Reading nanobody swaps against cytochrome c(L)

The target is periplasmic cytochrome c(L) from Pseudomonadota: MKNTPRTAGVLSLAVLSLAAAAAQAQITFRNVTDGSALDMANAREEGRDTPGVKQFLETGKNPYNSKPACLKQGEDLMLTACSACHGHYAEGKIGPSLTDDYWTYPEGKTDEGLFSIIFGGARAQMGPQYLSLTLDEMLQVMAWVRHIYHGPVEAADWMTDEERKVYKPWSPDQKLEVPDGAVCAP

The starting nanobody, numbered sequentially rather than by an antibody scheme, is: QVQLQESGGGLVQAGSSLRLACAATGSISGILRIGWYRQAPGKQRGMVAIIVGPSIIYYADSVKGRFTISRDNAKNTVYLQMNSLKPEDTATYYCHAEKINFDGSKLGVSEYWGQGTQVTVSS

This is the structural model for those sequences.
Amino acid sequence: MKNTPRTAGVLSLAVLSLAAAAAQAQITFRNVTDGSALDMANAREEGRDTPGVKQFLETGKNPYNSKPACLKQGEDLMLTACSACHGHYAEGKIGPSLTDDYWTYPEGKTDEGLFSIIFGGARAQMGPQYLSLTLDEMLQVMAWVRHIYHGPVEAADWMTDEERKVYKPWSPDQKLEVPDGAVCAP
Amino acid sequence: QVQLQESGGGLVQAGSSLRLACAATGSISGILRIGWYRQAPGKQRGMVAIIVGPSIIYYADSVKGRFTISRDNAKNTVYLQMNSLKPEDTATYYCHAEKINFDGSKLGVSEYWGQGTQVTVSS
């Protein structure tokens, strides 16, 4: 009786690359009226993946604050999309002022909270803006609103300590200078 | 109600230029976005160029450097200057606008489309 040699089959180890996307810690933004989670998948597809938006979603801090090209674009958006209710300098009309120390929703004192109000809306006549503005455009508008703030520095919870040290209340005679070729980026 | 009327399409040879115009009429106050989309046969409609507010401009990557969008506010007209045209630019070009509406309770968005103008680029 002759033993037949077993042919050793080569087992190809298929390396299953589990693309476990290492999820960066993401902030959960909440509707200011009911506390429900806001769903960023509702945002417009354009402008959701910019470096500024990625940084903001990660940190809750608007990297466009104080960036001249972002401020210029934010001003333009404010005039077109927001000023009918808030005024040309966000001084208040049908909607509240955004440039003094009074907030109908105290969350507006932080960038995280102001974004939540804009994206998700608020009570009454402030509907959600995720249909009308991209995430990137919301950050630009927010940066402009912060730029034209003229209230007490103590109420400006969005400012860093360094920003507070040099804070001067905005006035309409201040000129925004945007370097030639500057683009809105962190 | 917004009405959008395109003009300026046609048949041209590769390397040529065309200028499209979109005249907006009606209740045009509150237009946030206005610009151009295109659709080739068998393809999905895609963004070409849009103006947002007074100064923000987006271009599709395939047209950057060749196409320029501009606006004449006195005429309420948006132009698409199309230079260095390629056969791949052959499509129906549609004007599109998004208008901010305030209905007494919240802001919303309405969309408006033109009927389209054909651009054909022969090799």

Every structure and binding outcome here comes from computation, not measurement.

Q: What is the expected effect of the nanobody swap R33E on binding?

A: It is expected to diminish binding greatly. In CDR1 of the starting design, R33 forms a salt bridge with target E137, hydrogen-bonds to the backbone of target S132 and lies against target R44, despite their shared positive charge. With glutamate there, the nanobody cannot be placed reliably. An acid might seem a good partner for R44, but it would also face the negative E137 and could not donate the hydrogen bond. The starting design remains the current lead.

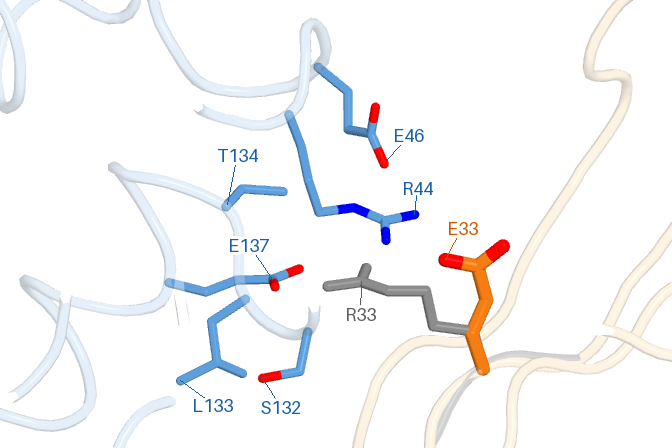
R33E, with the mutant laid onto the earlier pose, the old side chain in gray, the new one in orange and target residues including R44, S132 and E137 in blue. The close-ups each come from a single predicted structure, whose polar contacts are dashed; only those that persist from model to model count as bonds in the text.

Q: Relative to the current lead, is the L107S mutant a tighter or a looser binder?

A: Tighter, by prediction. In CDR3, L107 only grazes target Q125 and Q129, whereas the smaller serine settles against target P128. The nanobody's I100 also gains contact with target A81, while its F102 loses touch with target Q125 and its G104 gives up a backbone hydrogen bond to that residue. Removing a poorly used hydrophobic side chain may let the loop sit more comfortably. L107S is carried forward.

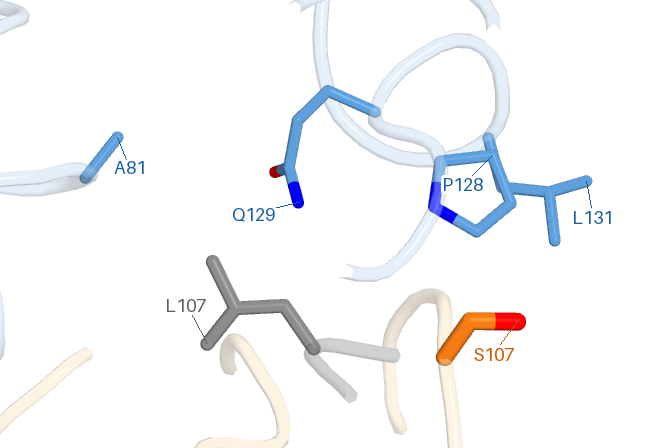
L107S with target A81, P128, Q129 and L131.

Q: What is the likely effect of L32F?

A: Likely no real change in binding. L32, in CDR1, rests on target T80, and the phenylalanine ring extends that contact to target L77, A81 and L133. This largely nonpolar patch suits an aromatic ring chemically, yet the wider contact brings no clear benefit here, and the contacts do not say why. The current lead keeps L32.

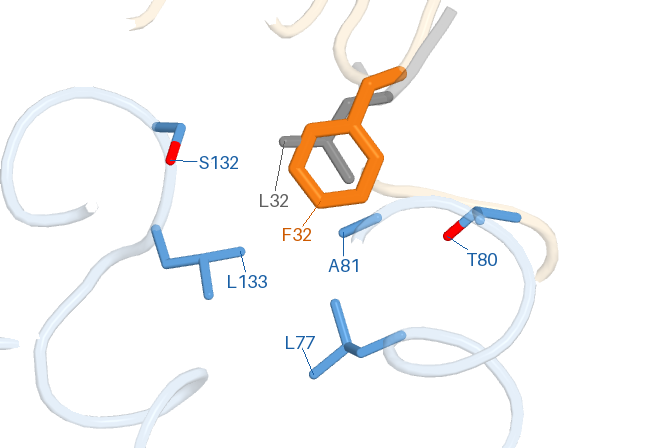
L32F with target L77, T80, A81 and L133.

Q: Would ordering V52K give a better binder than the current lead?

A: No, it is predicted to give a far worse one. V52, in CDR2, sits just at the edge of contact with target L77 and E137. Lysine could in principle pair with E137, but the mutant yields no dependable model of the complex. A long, charged side chain may simply not fit where the compact valine does, and the swap is dropped.

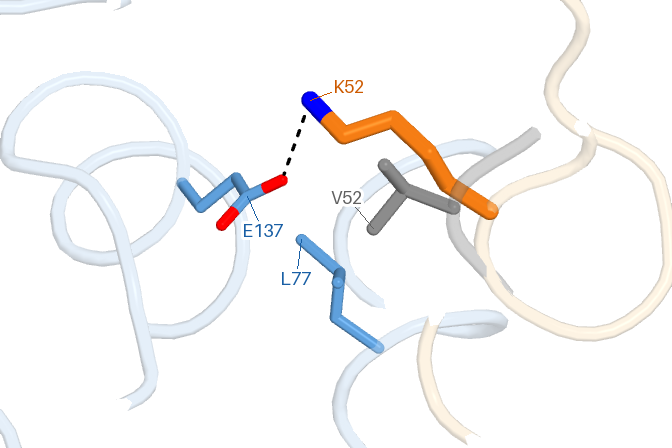
V52K with target L77 and E137.

Q: Is complex formation favored or disfavored by L32M?

A: Neither; predicted formation is about the same. Methionine keeps the leucine's contact with target T80 and adds target A81. One flexible hydrophobic side chain seems to stand in adequately for another on this helix surface, and the current lead is unchanged.

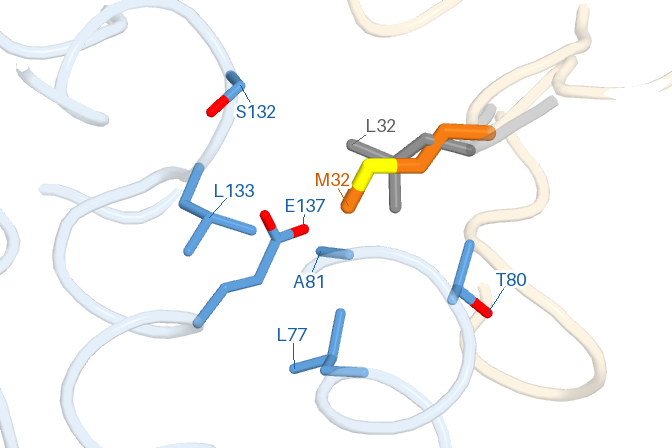
L32M with target L77, T80, A81 and L133.

Q: How is L32K expected to affect binding?

A: It is expected to weaken binding sharply. Like leucine, lysine lies against target T80, and it adds a hydrogen bond to that residue's backbone. Elsewhere, the nanobody's Y58 picks up target E46 and its I100 loses target A81. Since leucine, methionine and phenylalanine are all tolerated, the probable problem is a charge in nonpolar surroundings, which a hydrogen bond does not repay. The swap is discarded.

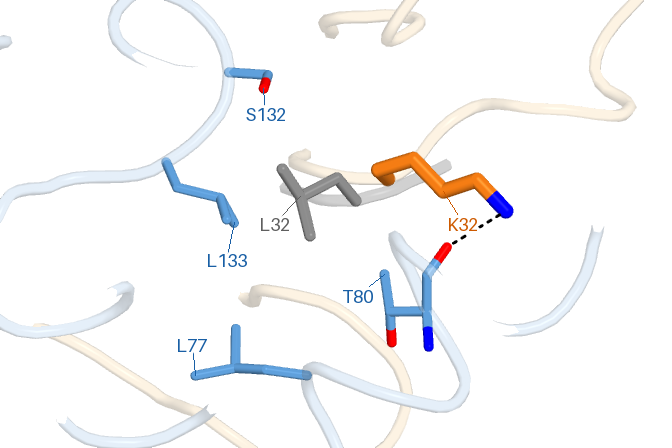
L32K with target L77, T80, S132 and L133.

Q: Does I56K make a tighter or a looser binder than the current lead?

A: Much looser, according to the prediction. I56, in CDR2, nestles against Q73 and L77 on a target helix. With lysine in its place, no trustworthy binding arrangement emerges. The branched, nonpolar isoleucine is a natural partner for the target's leucine, and a charged side chain presumably cannot fill that role. I56 stays.

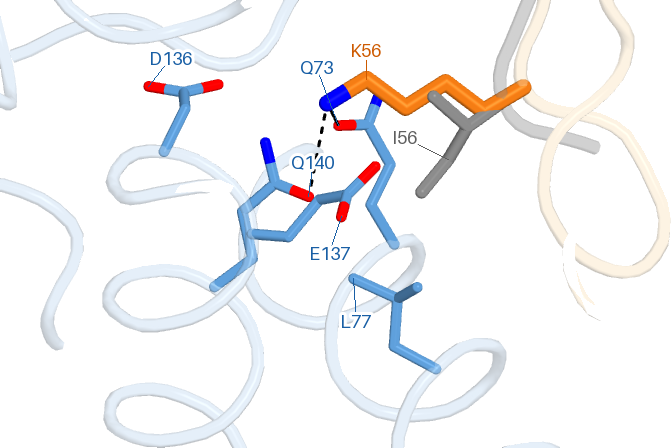
I56K with target Q73, L77, D136 and E137.

Q: What is R33Q likely to do?

A: It is likely to cause a large loss in binding. The model no longer settles on a convincing complex. Glutamine can donate hydrogen bonds and removes the like-charge pairing with target R44, but it is shorter than arginine and cannot form the salt bridge with target E137. This suggests that polarity alone is not enough at this position, and the current lead keeps R33.

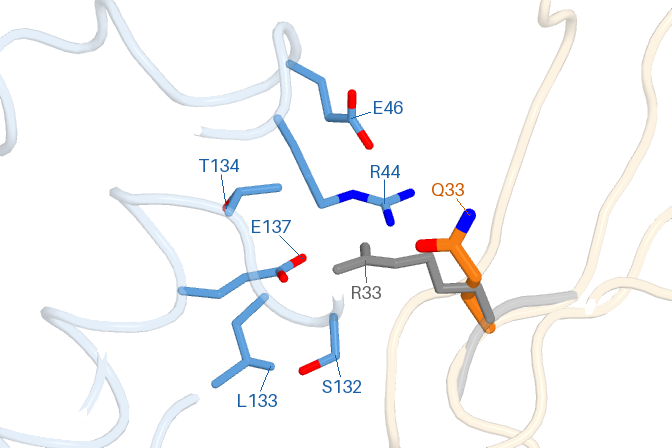
R33Q, with the mutant laid onto the earlier pose, beside target R44, S132 and E137.

Q: Would R33I be a better binder to order?

A: No, the prediction is for a worse binder. The nanobody docks differently, with I33 touching target A84 in place of the arginine's partners, target R44, S132 and E137. Isoleucine can supply neither the salt bridge nor the side-chain hydrogen bond, which may be what hold the original orientation. The swap is not kept.

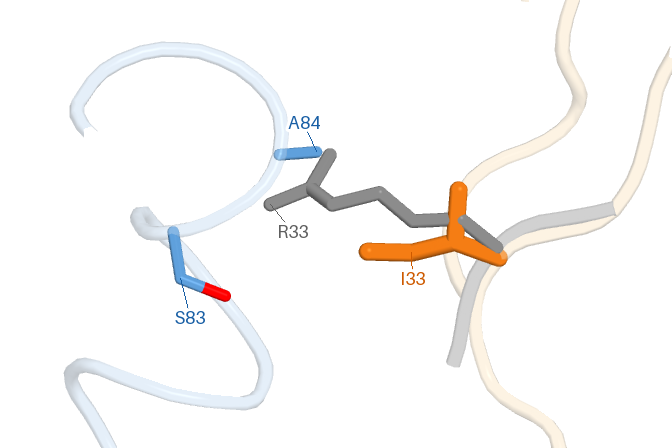
R33I, with the old binder laid onto the new pose, beside target S83 and A84.

Q: Does P54R favor or disfavor formation of the complex?

A: It favors it in the prediction. P54, in CDR2, leans on target D76. Arginine keeps that contact and adds a hydrogen bond to D76 through its own backbone, and the nanobody's neighboring S55 gains a backbone hydrogen bond to D76 too. Its S107, meanwhile, loses contact with target P128.

It is tempting to credit the positive charge, but no salt bridge appears. Proline has no backbone NH to donate, so the gain may come from freeing the loop's backbone to engage the aspartate. P54R joins L107S in the current lead.

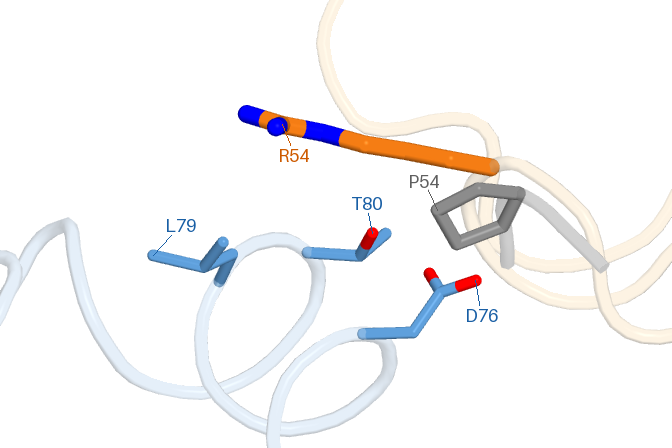
P54R with target D76, L79 and T80.

Q: With R54 now in place, what is the expected effect of L32F?

A: It is expected to enhance binding. In the current lead, L32 touches target T80 and S132, while phenylalanine covers target L77, T80, A81 and L133. The nanobody's Y58 also recovers a hydrogen bond to target E137 that it had in the starting design, and its I100 gains contact with target S132.

The ring meets the same residues as it did in the earlier L32F mutant, so the difference lies in the background. Perhaps P54R adjusts the fit enough for the larger side chain to pay off. L32F is carried forward with L107S and P54R.

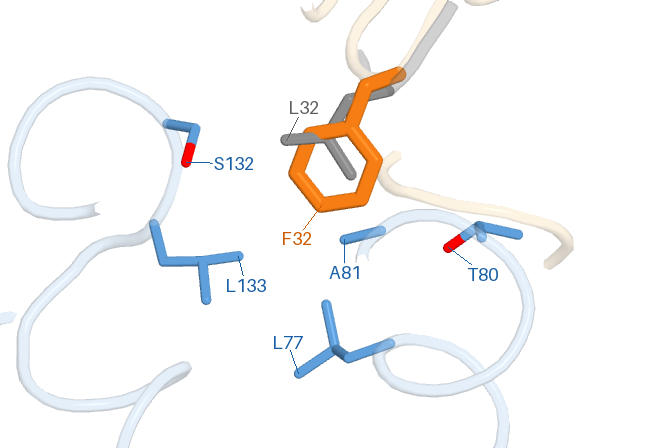
L32F with target L77, T80, A81, S132 and L133.

Q: Next to the current lead, is the I56L mutant tighter or looser?

A: It is predicted to be looser. I56 now fits against target Q73, D76 and L77, and leucine retains Q73 and L77 but loses D76. The two side chains are equally large and both hydrophobic, so shape appears to matter as well as chemistry: isoleucine branches closer to the backbone, which may suit this helix better. I56 is retained.

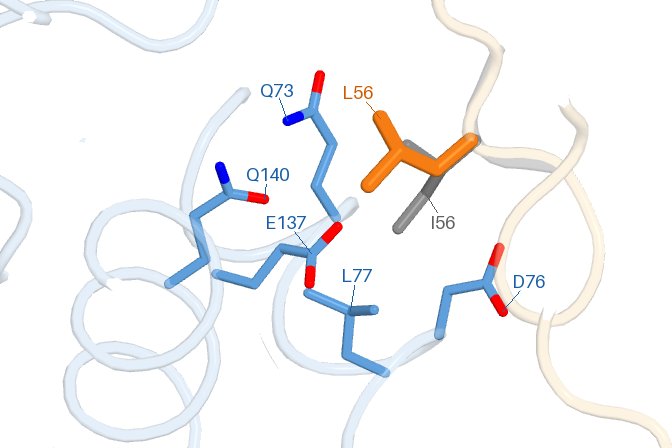
I56L with target Q73, D76 and L77.

Q: What is the likely result of R33N?

A: Likely a steep loss in binding. No credible placement of the nanobody is found. Asparagine is neutral like glutamine and shorter still, so it probably cannot span the distance that arginine covers to reach target E137 and the backbone of target S132. The current lead stands.

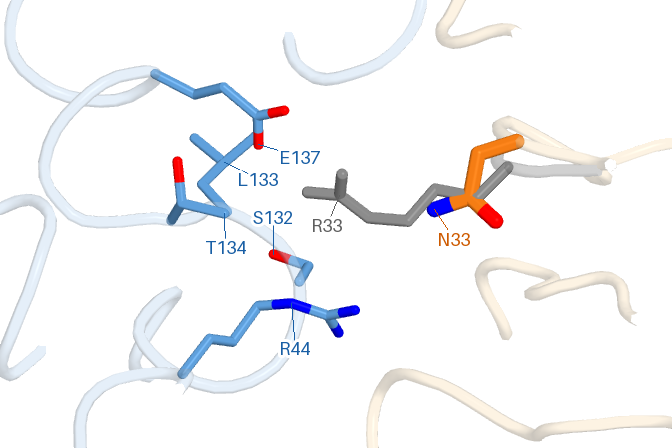
R33N, with the mutant laid onto the earlier pose, beside target R44, S132 and E137.

Q: Would ordering E98W improve on the current lead?

A: No, it is modelled as a far worse binder. E98, in CDR3, forms a salt bridge with target R44. Tryptophan replaces this with nonpolar contact against target R44, L131 and S132. The nanobody's F102 gains target A84, and its R33 loses contact with target R44. Broader contact does not seem to make up for the charge pair, perhaps because E98 also offsets the repulsion between those neighboring arginines. The swap is rejected.

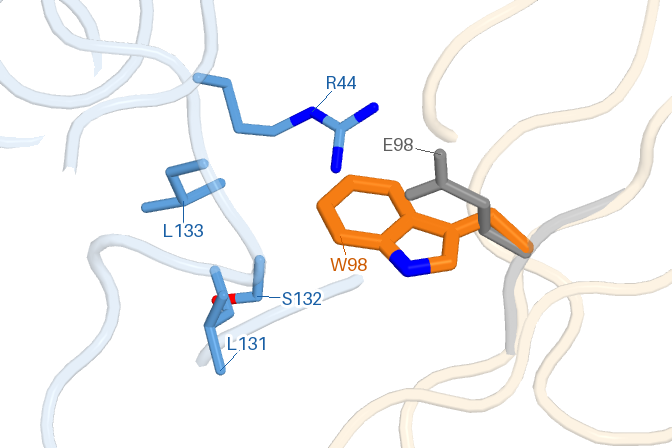
E98W with target R44, L131, S132 and L133.

Q: Is complex formation favored or disfavored by R33Y?

A: Strongly disfavored, by prediction. The nanobody's position on the target becomes uncertain. Tyrosine offers bulk and a hydroxyl group, but its rigid, uncharged ring is apparently no substitute for a flexible, positive side chain that reaches both target E137 and the backbone of target S132. R33 stays.

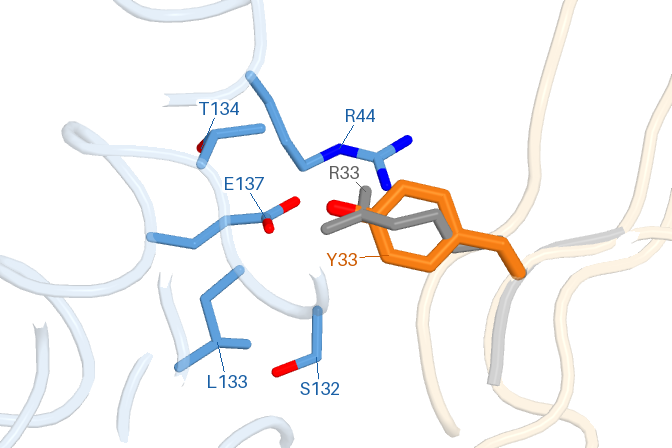
R33Y, with the mutant laid onto the earlier pose, beside target R44, S132 and E137.

Q: What effect on binding is expected from R33L?

A: Binding is expected to fall greatly. The mutant gives no reliable complex. Leucine can mimic the arginine's hydrocarbon stem, but not the charged tip that bonds to target E137 and S132. Acidic, amide, aromatic and aliphatic replacements all fare worse, which points to that tip and its reach as the features that matter. The swap is dropped.

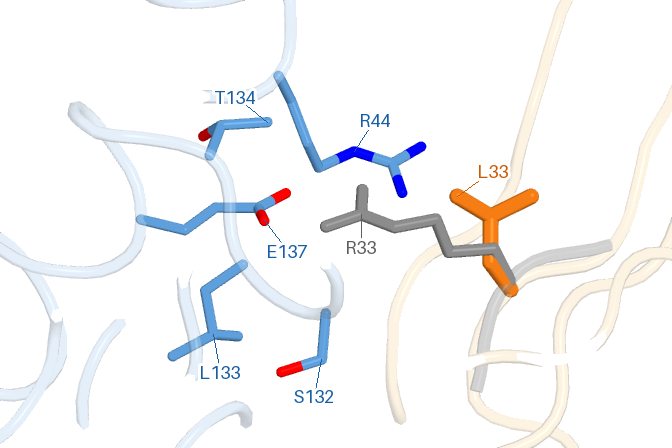
R33L, with the mutant laid onto the earlier pose, beside target R44, S132 and E137.

The best design overall carries L32F, P54R and L107S. It is predicted to bind far better than the starting nanobody, and its interface is modelled with confidence. Its sequence is: QVQLQESGGGLVQAGSSLRLACAATGSISGIFRIGWYRQAPGKQRGMVAIIVGRSIIYYADSVKGRFTISRDNAKNTVYLQMNSLKPEDTATYYCHAEKINFDGSKSGVSEYWGQGTQVTVSS

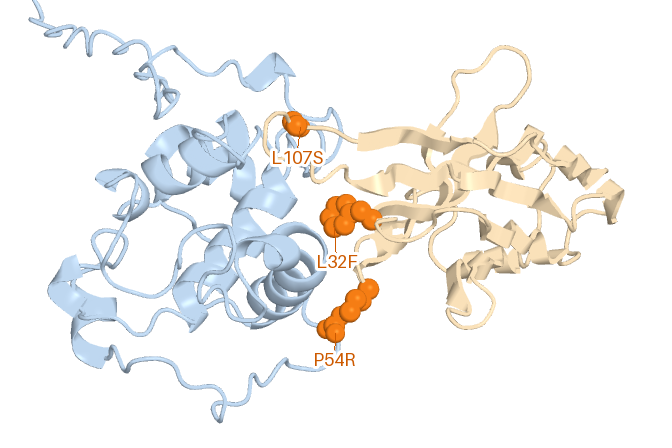
The whole final complex, with the target in pale blue, the nanobody in pale orange and the side chains that differ from the start as orange spheres.

For this target, the predictions favor a binder that combines matched charges with well-fitted nonpolar contacts. The charge pairs are nanobody R33 with target E137, supported by a hydrogen bond to the target's S132 backbone, and nanobody E98 with target R44. The nanobody's Y58 also hydrogen-bonds to target E137. Nonpolar contact comes from a hydrophobic side chain at nanobody position 32, best of all phenylalanine once R54 is present, over target L77, T80, A81 and L133, and from isoleucine at position 56 against target Q73, D76 and L77.

Target D76 appears to welcome backbone hydrogen bonds from CDR2, supplied by R54 and S55. In CDR3, the small, polar S107 is favored over leucine and ends up hydrogen-bonded to the backbone of target P128, while the nanobody's I100, F102 and V109 add contact around target A81 and S132.

The predictions argue against lysine at nanobody positions 32, 52 and 56, against leucine at 56, against any of the tested replacements for R33, and against trading the E98 salt bridge for aromatic bulk. They favor keeping the charge pairs intact and tuning the fit around them.